# Fitting a minibinder to a trafficking protein particle complex subunit

The surface this binder covers is made of a short strand at the target's N-terminus, the helix that follows it, and parts of neighboring helices and loops. It mixes exposed hydrophobic side chains with polar and charged ones. The target is a trafficking protein particle complex subunit from Parabasalia, and the binder is an 87-residue miniprotein.

Target sequence: MTVNVELFSLTYGSLVRSIVAETNNISDANNKLSKIGVNIGNRITDEFVVHADKCRFKSLKEACDMLADYSFKTYLGINAVVKEPSETRCVISFSDNPITRYVILPPEYQGLIYLNPLLSAIKTSLGLLHYNVEVNLISDMLHGKQSNDIEIKLIEIMDDLPPGEYI

Starting binder: MTEKEQFEKLQKEKPEIVKEKLEKFEKLMEFLIKALSDDDMSEEDEKKLKKRMKKNFKKNLLKFYINHPDKFKKINSENTFKLFPKN

Predicted structure:
Amino acid sequence: MTVNVELFSLTYGSLVRSIVAETNNISDANNKLSKIGVNIGNRITDEFVVHADKCRFKSLKEACDMLADYSFKTYLGINAVVKEPSETRCVISFSDNPITRYVILPPEYQGLIYLNPLLSAIKTSLGLLHYNVEVNLISDMLHGKQSNDIEIKLIEIMDDLPPGEYI
Amino acid sequence: MTEKEQFEKLQKEKPEIVKEKLEKFEKLMEFLIKALSDDDMSEEDEKKLKKRMKKNFKKNLLKFYINHPDKFKKINSENTFKLFPKN
């Protein structure tokens, strides 16, 4: 689905505000936002998996490059870069986000991870590609930082080999 | 002046823009709720969420107009991105 940036920003903001009001607890709101991201990750599977298979990446670095160069731009309109790449850890960084471009969080939203669905969608999507990862927002512009930085730590590459090739 | 009265004033001043944004919001809201929820959300819970989202969207639209009046115009195709892949 192709969507207008301002319309999506205002609509997503209404969703977040609705969840915060419903839960009346920032921690519970973050958890509900995370569950939404799991559902997103599971529902984008066909195109994402087909593209990822064509890329044939074999390391966390390559996976993060694909996310920053393709997925963030294609699915979210975000221009992102990879920082601090290693075999077990990468940071995806961006400072322009159409989802949050016009967002100012009120002080009572302290502790809210506005981008939490994005974090859990990344975790779920990489999990479908057999990359078990931990995903954390380590810098958040909505809470006063200079950029949005998403840390992706590799826990393991999960085994998907056909029977007889594993062992 | 209440937020309701402020929004009603905006509707009177810019009726075609507000109508378009509300219509497109409704379509996007329906899509997001279906794409973001699993199938175990009750019809009652879904209805309550839609009602709350519509109320909050009107607040957000009003705030956007107040803070960025030069950008409060009819939607065009130039500022778009692909939110979800095709089915």

Nothing here is measured: structures and outcomes alike are computed predictions. Each mutant is built on the running best, initially the starting binder, and compared with it. Changes are always in the binder.

## Met53Lys, Leu61Trp and Leu83Phe

Met53 rests against the target's Leu15, and Leu61 grazes its Leu10. Leu83 pairs its backbone with target Met1 and touches Val3 and Phe8. The predicted effect is strongly unfavorable. No reliable bound arrangement emerges, so the cause is uncertain: lysine may put charge on a greasy patch, or the larger rings may not fit.

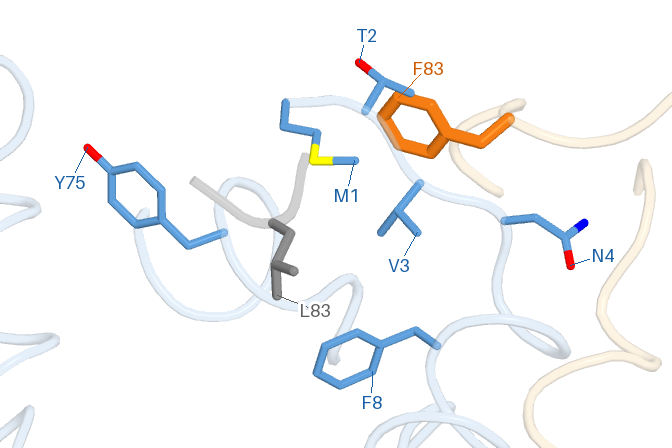
Leu83Phe overlaid on the earlier pose near target Met1, Val3 and Phe8, with the old side chain gray, the new one orange and target residues blue. Throughout, dashed lines are the polar contacts of just the one model drawn; a bond that most other predictions lack is treated as absent in the text.

## Lys34Glu and Lys71Ile

Lys34 hydrogen-bonds through its backbone to target Arg43, while Lys71 hydrogen-bonds to target Tyr102. With both changes, the binder is predicted to bind about as before. Glu34 forms a salt bridge with Arg43, but Ile71 loses the hydrogen bond, so gain and loss may cancel.

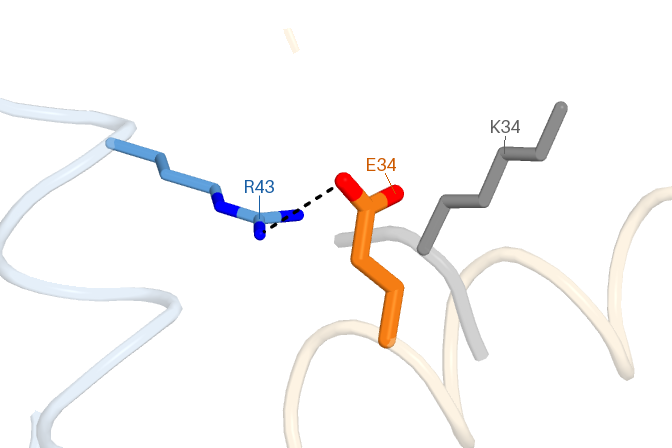
Lys34Glu beside target Arg43.

## Pro85Lys

Pro85, in the binder's tail, lies against target Ile44, Glu47 and Tyr75. The change leaves predicted binding essentially as is. Lysine only brushes target Met1 and Glu47, suggesting that the proline's packing is dispensable.

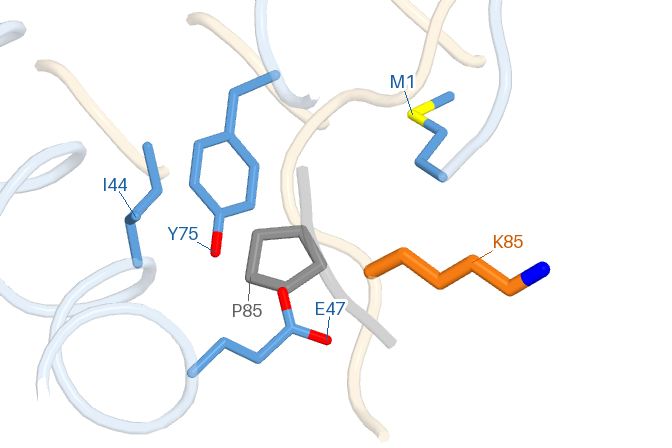
Pro85Lys with target Met1, Ile44, Glu47 and Tyr75.

## Leu32Val and Phe64Trp

Leu32 skims target Phe8 and Thr11, and Phe64, in the binder's third helix, meets target Glu6, Leu10 and Tyr102. The prediction shows no real effect. Val32 makes little contact, and Trp64 keeps the same partners, so another aromatic ring seems to serve equally well.

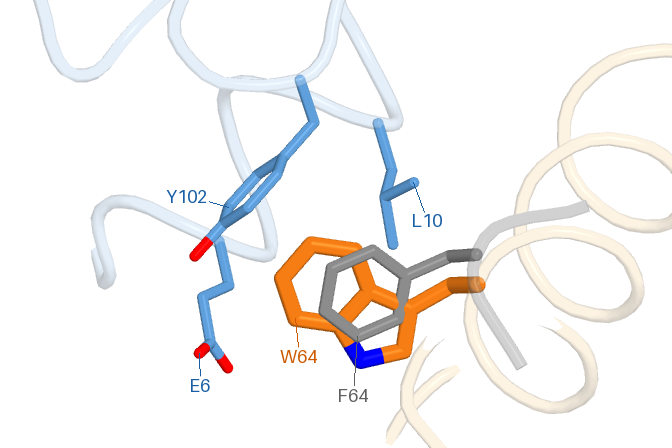
Phe64Trp against target Glu6, Leu10 and Tyr102.

## Phe25Trp and Phe64Asp

Phe25 touches target Thr11, and Phe64 covers the patch around target Leu10. This mutant is predicted to bind far more loosely. Trp25 still reaches Thr11, but Asp64 gives up the ring's packing and sets a negative charge near target Glu6. That is the likelier culprit, though the changes are not tested separately.

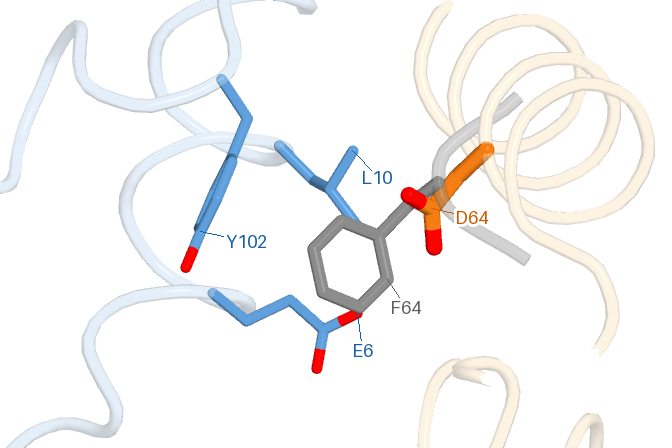
Phe64Asp near target Glu6, Leu10 and Tyr102.

## Lys24Glu and Phe81Ile

Lys24 leans on target Leu7. Phe81, in the binder's strand, pairs with the backbone of target Val3 and contacts Val3, Val5, Phe8, Leu76 and Gly77. Together the changes strengthen predicted binding, and this mutant replaces the start as the running best.

Glu24 still touches Leu7, while Ile81 keeps the strand pairing and the contacts with Val5, Phe8 and Leu76. Isoleucine's branched side chain favors strands, which may help, but neither change can claim the gain alone.

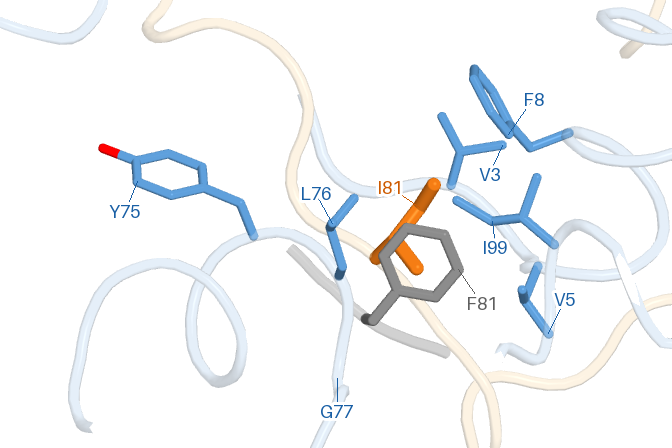
Phe81Ile among target Val3, Val5, Phe8 and Leu76.

## Lys21Leu and Asp38Asn

Lys21 hardly reaches target Leu7, and Asp38, in a loop, has no lasting partner. The computed effect is negligible. Leu21 now packs against Leu7 and Asn38 against target Asn39, but these added contacts appear to be worth little.

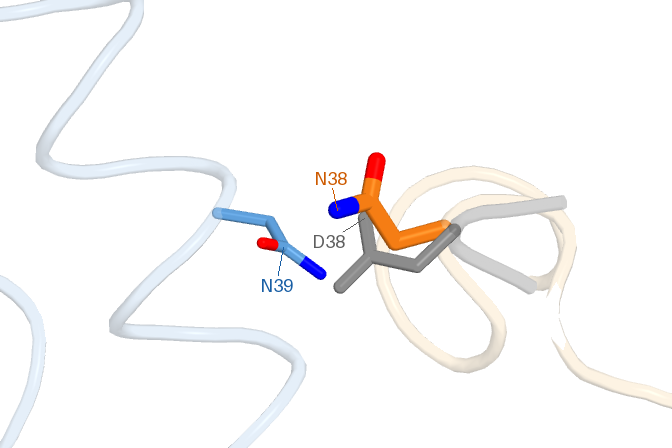
Asp38Asn beside target Asn39.

## Asn60Lys

Asn60, in the third helix, hydrogen-bonds to the backbone of target Leu10. With lysine there, the binder is expected to bind much as before. The longer side chain lies along target Gly13 and Ser14, perhaps making up for the lost bond.

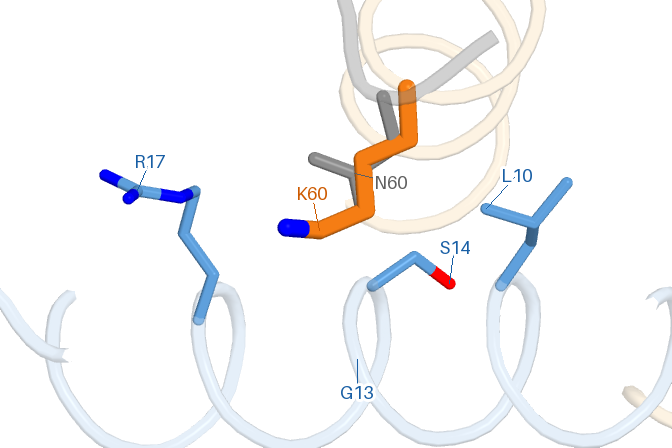
Asn60Lys with target Leu10, Gly13, Ser14 and Arg17.

## Phe25Tyr, Asp38Ser and Leu49Glu

Phe25 contacts target Thr11, Asp38 has no steady partner, and Leu49 lightly touches target Leu15, Ser18 and Glu22. These changes sharply weaken predicted binding.

Tyr25 stays on Thr11, and Ser38 grazes target Asn39. Glu49 hydrogen-bonds to Ser18 but sits close to the negative Glu22, while the binder's Met53 and Asn56 lose their own bonds to Ser18. Repulsion and a disturbed hydrogen-bond network are plausible causes, though the other changes may contribute.

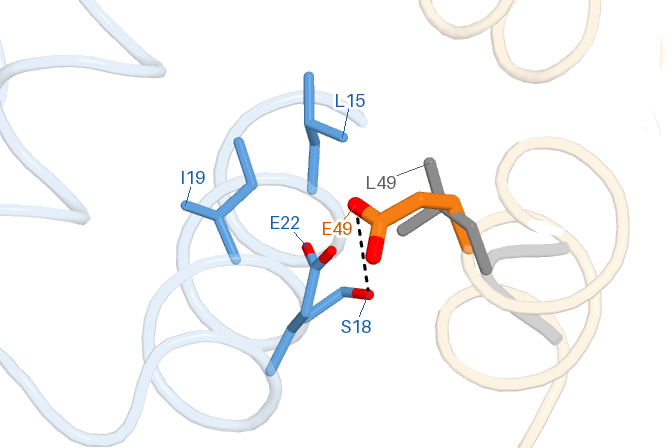
Leu49Glu near target Leu15, Ser18, Ile19 and Glu22.

## Asn60Phe and Ile75Pro

Asn60 bonds to the backbone of target Leu10, and Ile75, in a loop, touches target Asn4. The predicted effect is neutral. Phe60 spreads over target Gly13, Ser14 and Arg17, while Pro75 loses steady contact. Either the changes offset each other or neither matters much.

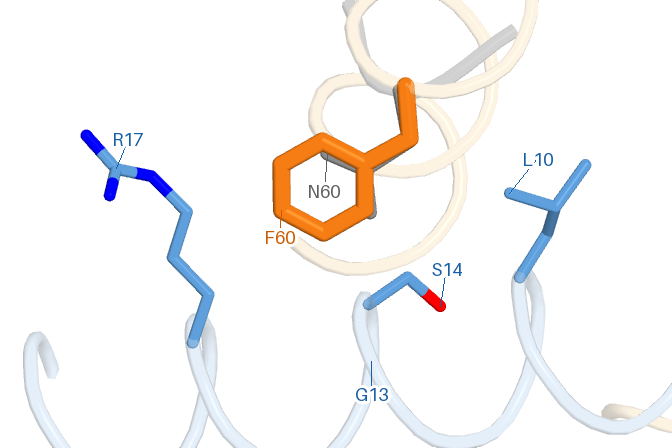
Asn60Phe with target Leu10, Gly13, Ser14 and Arg17.

## Leu49Lys and Phe57Pro

Both positions are in the third helix, where Leu49 brushes the area around target Leu15 and Phe57 presses on target Leu7, Leu10 and Thr11. The mutant is predicted to bind much more loosely, with no dependable pose. Proline removes a large hydrophobic side chain and probably disrupts the helix, although Lys49 may share the blame.

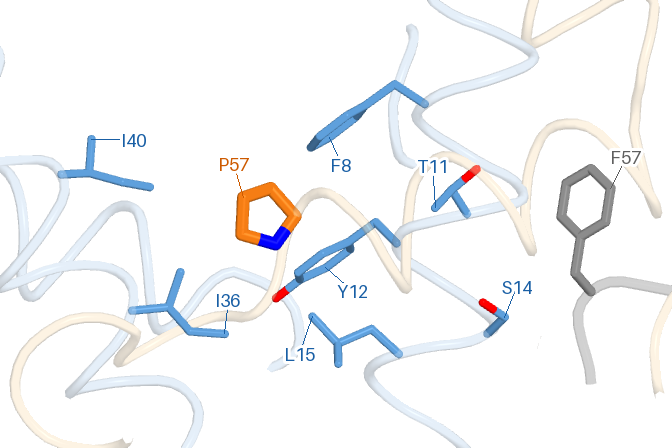
Phe57Pro overlaid on the earlier pose, with target Phe8, Thr11, Tyr12 and Leu15 among the residues drawn.

## Leu36Ile

The binder's Leu36, in its second helix, meets the target's Ile36. The swap leaves modelled binding about where it was. Isoleucine keeps that contact and adds a backbone hydrogen bond to target Asn39, so the two similar side chains look interchangeable.

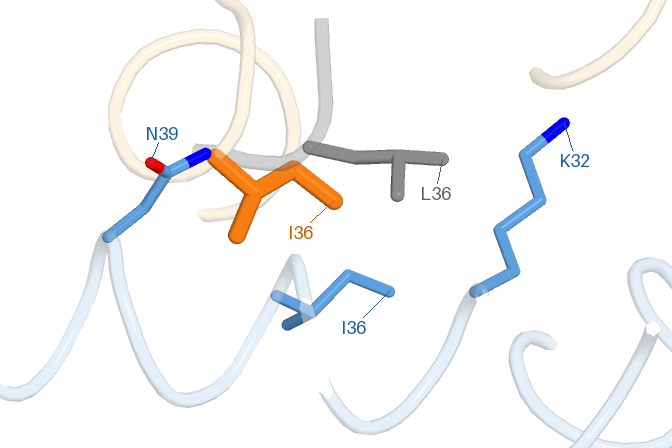
Leu36Ile beside target Lys32, Ile36 and Asn39.

## Lys86Leu

Lys86, near the binder's C-terminus, has no stable contact with the target. The change is predicted to be favorable and joins the running best. Leu86 packs against target Arg43 and hydrogen-bonds to it through its backbone. Removing a positive charge probably lets the tail approach the arginine, whose hydrocarbon stem suits leucine.

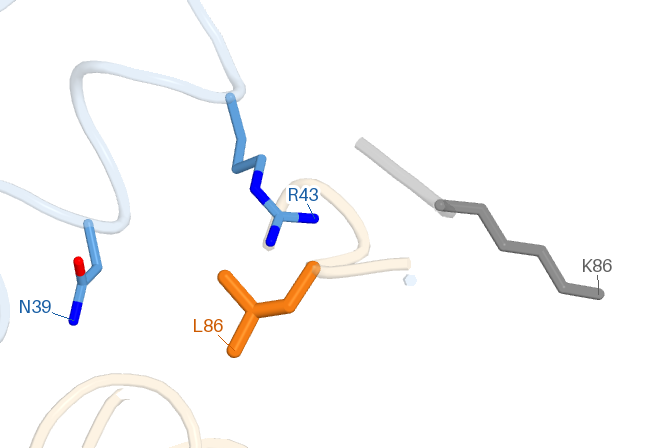
Lys86Leu near target Asn39 and Arg43, with the old binder overlaid on the new pose.

## Leu28Gln and Asn60Glu

Leu28, in the second helix, nestles among target Met1, Val3, Leu7, Phe8 and Thr11, while Asn60 holds target Leu10. The mutant is predicted to bind about as before. Gln28 loses some packing but hydrogen-bonds to Thr11, and Glu60 forms a salt bridge with target Arg17. The polar gains may balance the losses.

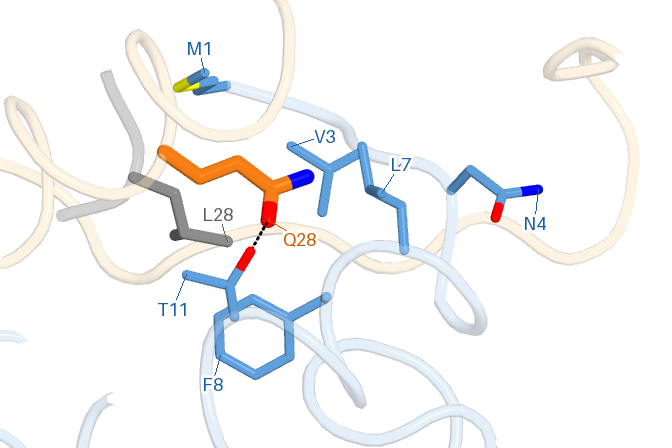
Leu28Gln among target Met1, Val3, Leu7, Phe8 and Thr11.

## Leu28Ile, Asp38Gln and Phe84Pro

Leu28 fills that same patch, Asp38 now touches target Asn39, and Phe84 lies on target Arg43, Ile44 and Glu47. The changes strengthen predicted binding, and all three enter the running best.

Ile28 keeps the patch except for Met1, Gln38 stays on Asn39, and Pro84 meets target Ile44 and Tyr75. The binder's Glu24 also gains a hydrogen bond to the backbone of target Asn4. Proline may stiffen the tail, but the contacts single out no cause.

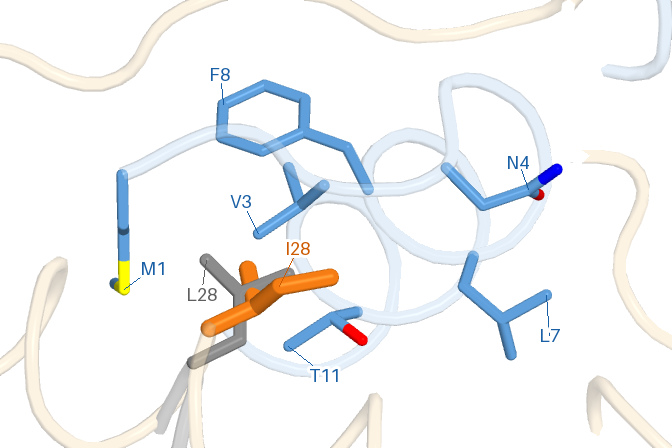
Leu28Ile among target Val3, Leu7, Phe8 and Thr11.

## Glu24Lys, Gln38Gly and Asn60Leu

Glu24 touches target Val3, Asn4 and Leu7, Gln38 meets target Asn39, and Asn60 bonds to target Leu10. No appreciable effect is predicted. Lys24 keeps only Leu7, Gly38 scarcely reaches Asn39, and Leu60 shifts to target Gly13, Ser14 and Arg17. That Lys24 can return hints, without proof, that Ile81 drives the earlier gain.

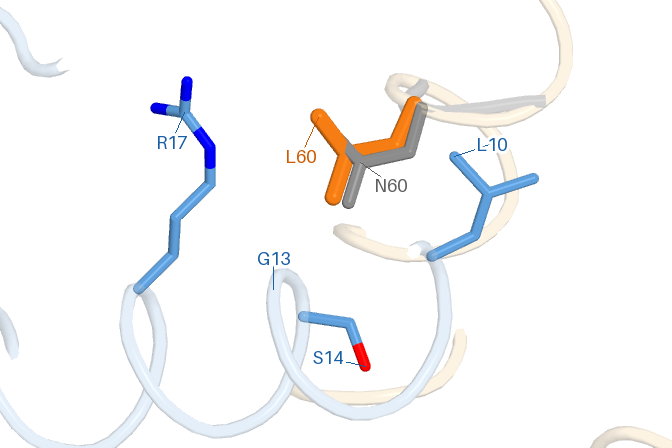
Asn60Leu with target Leu10, Gly13, Ser14 and Arg17.

## Leu83Ile

Leu83 pairs with the backbone of target Met1 and contacts Met1, Val3 and Phe8. With isoleucine, the binder is expected to bind about as before. All those contacts survive, which probably explains the tie.

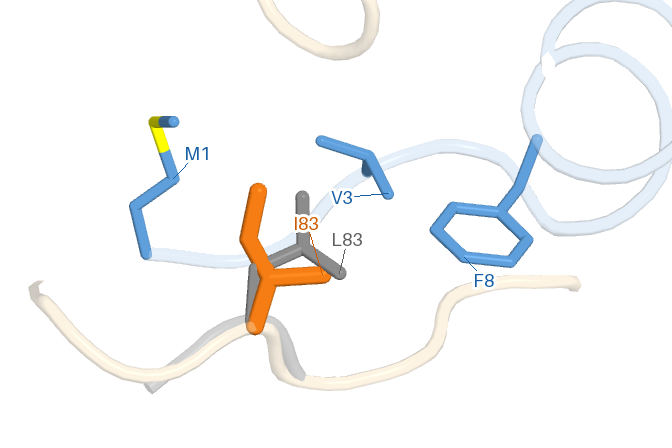
Leu83Ile against target Met1, Val3 and Phe8.

## The final design

The overall best carries Lys24Glu, Leu28Ile, Asp38Gln, Phe81Ile, Phe84Pro and Lys86Leu. It is predicted to bind far better than the start, with a confidently modelled interface.

Final binder: MTEKEQFEKLQKEKPEIVKEKLEEFEKIMEFLIKALSQDDMSEEDEKKLKKRMKKNFKKNLLKFYINHPDKFKKINSENTIKLPPLN

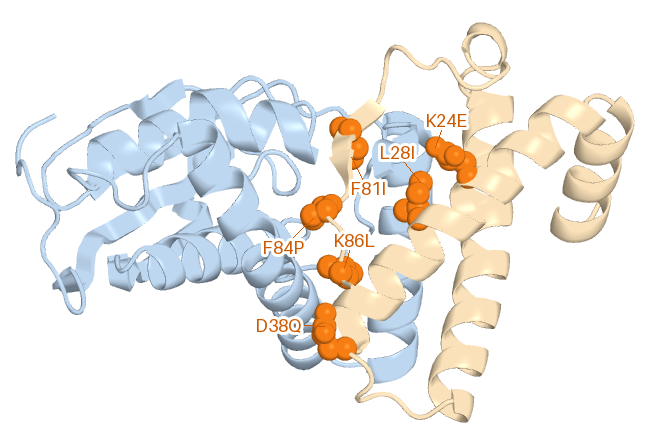
The final complex, with the target pale blue, the binder pale orange and the changed side chains as orange spheres.

## What this target wants

The predictions favor a binder strand paired with the target's N-terminal strand, with aliphatic side chains at binder positions 81 and 83 facing target Phe8. Alongside it, the binder's hydrophobic Phe25, Ile28, Leu32, Leu49, Met53 and Phe57 cover the target helix from Leu7 to Leu15, and an aromatic ring at binder position 64 spans target Leu10 and Tyr102.

In the tail, leucine at 86 against target Arg43 is the only predicted gain traced to a single change, while proline at 84 is favored as part of a group. Binder positions 38 and 60 accept varied chemistry.

The predictions disfavor mutants that put acids near target Glu6 or Glu22, charges in place of the binder's Leu49 or Met53, or proline within the third helix. Larger rings at binder positions 25, 61 and 83 also appear only in poorly faring mutants. All these warnings come from combined changes, so each remains an inference.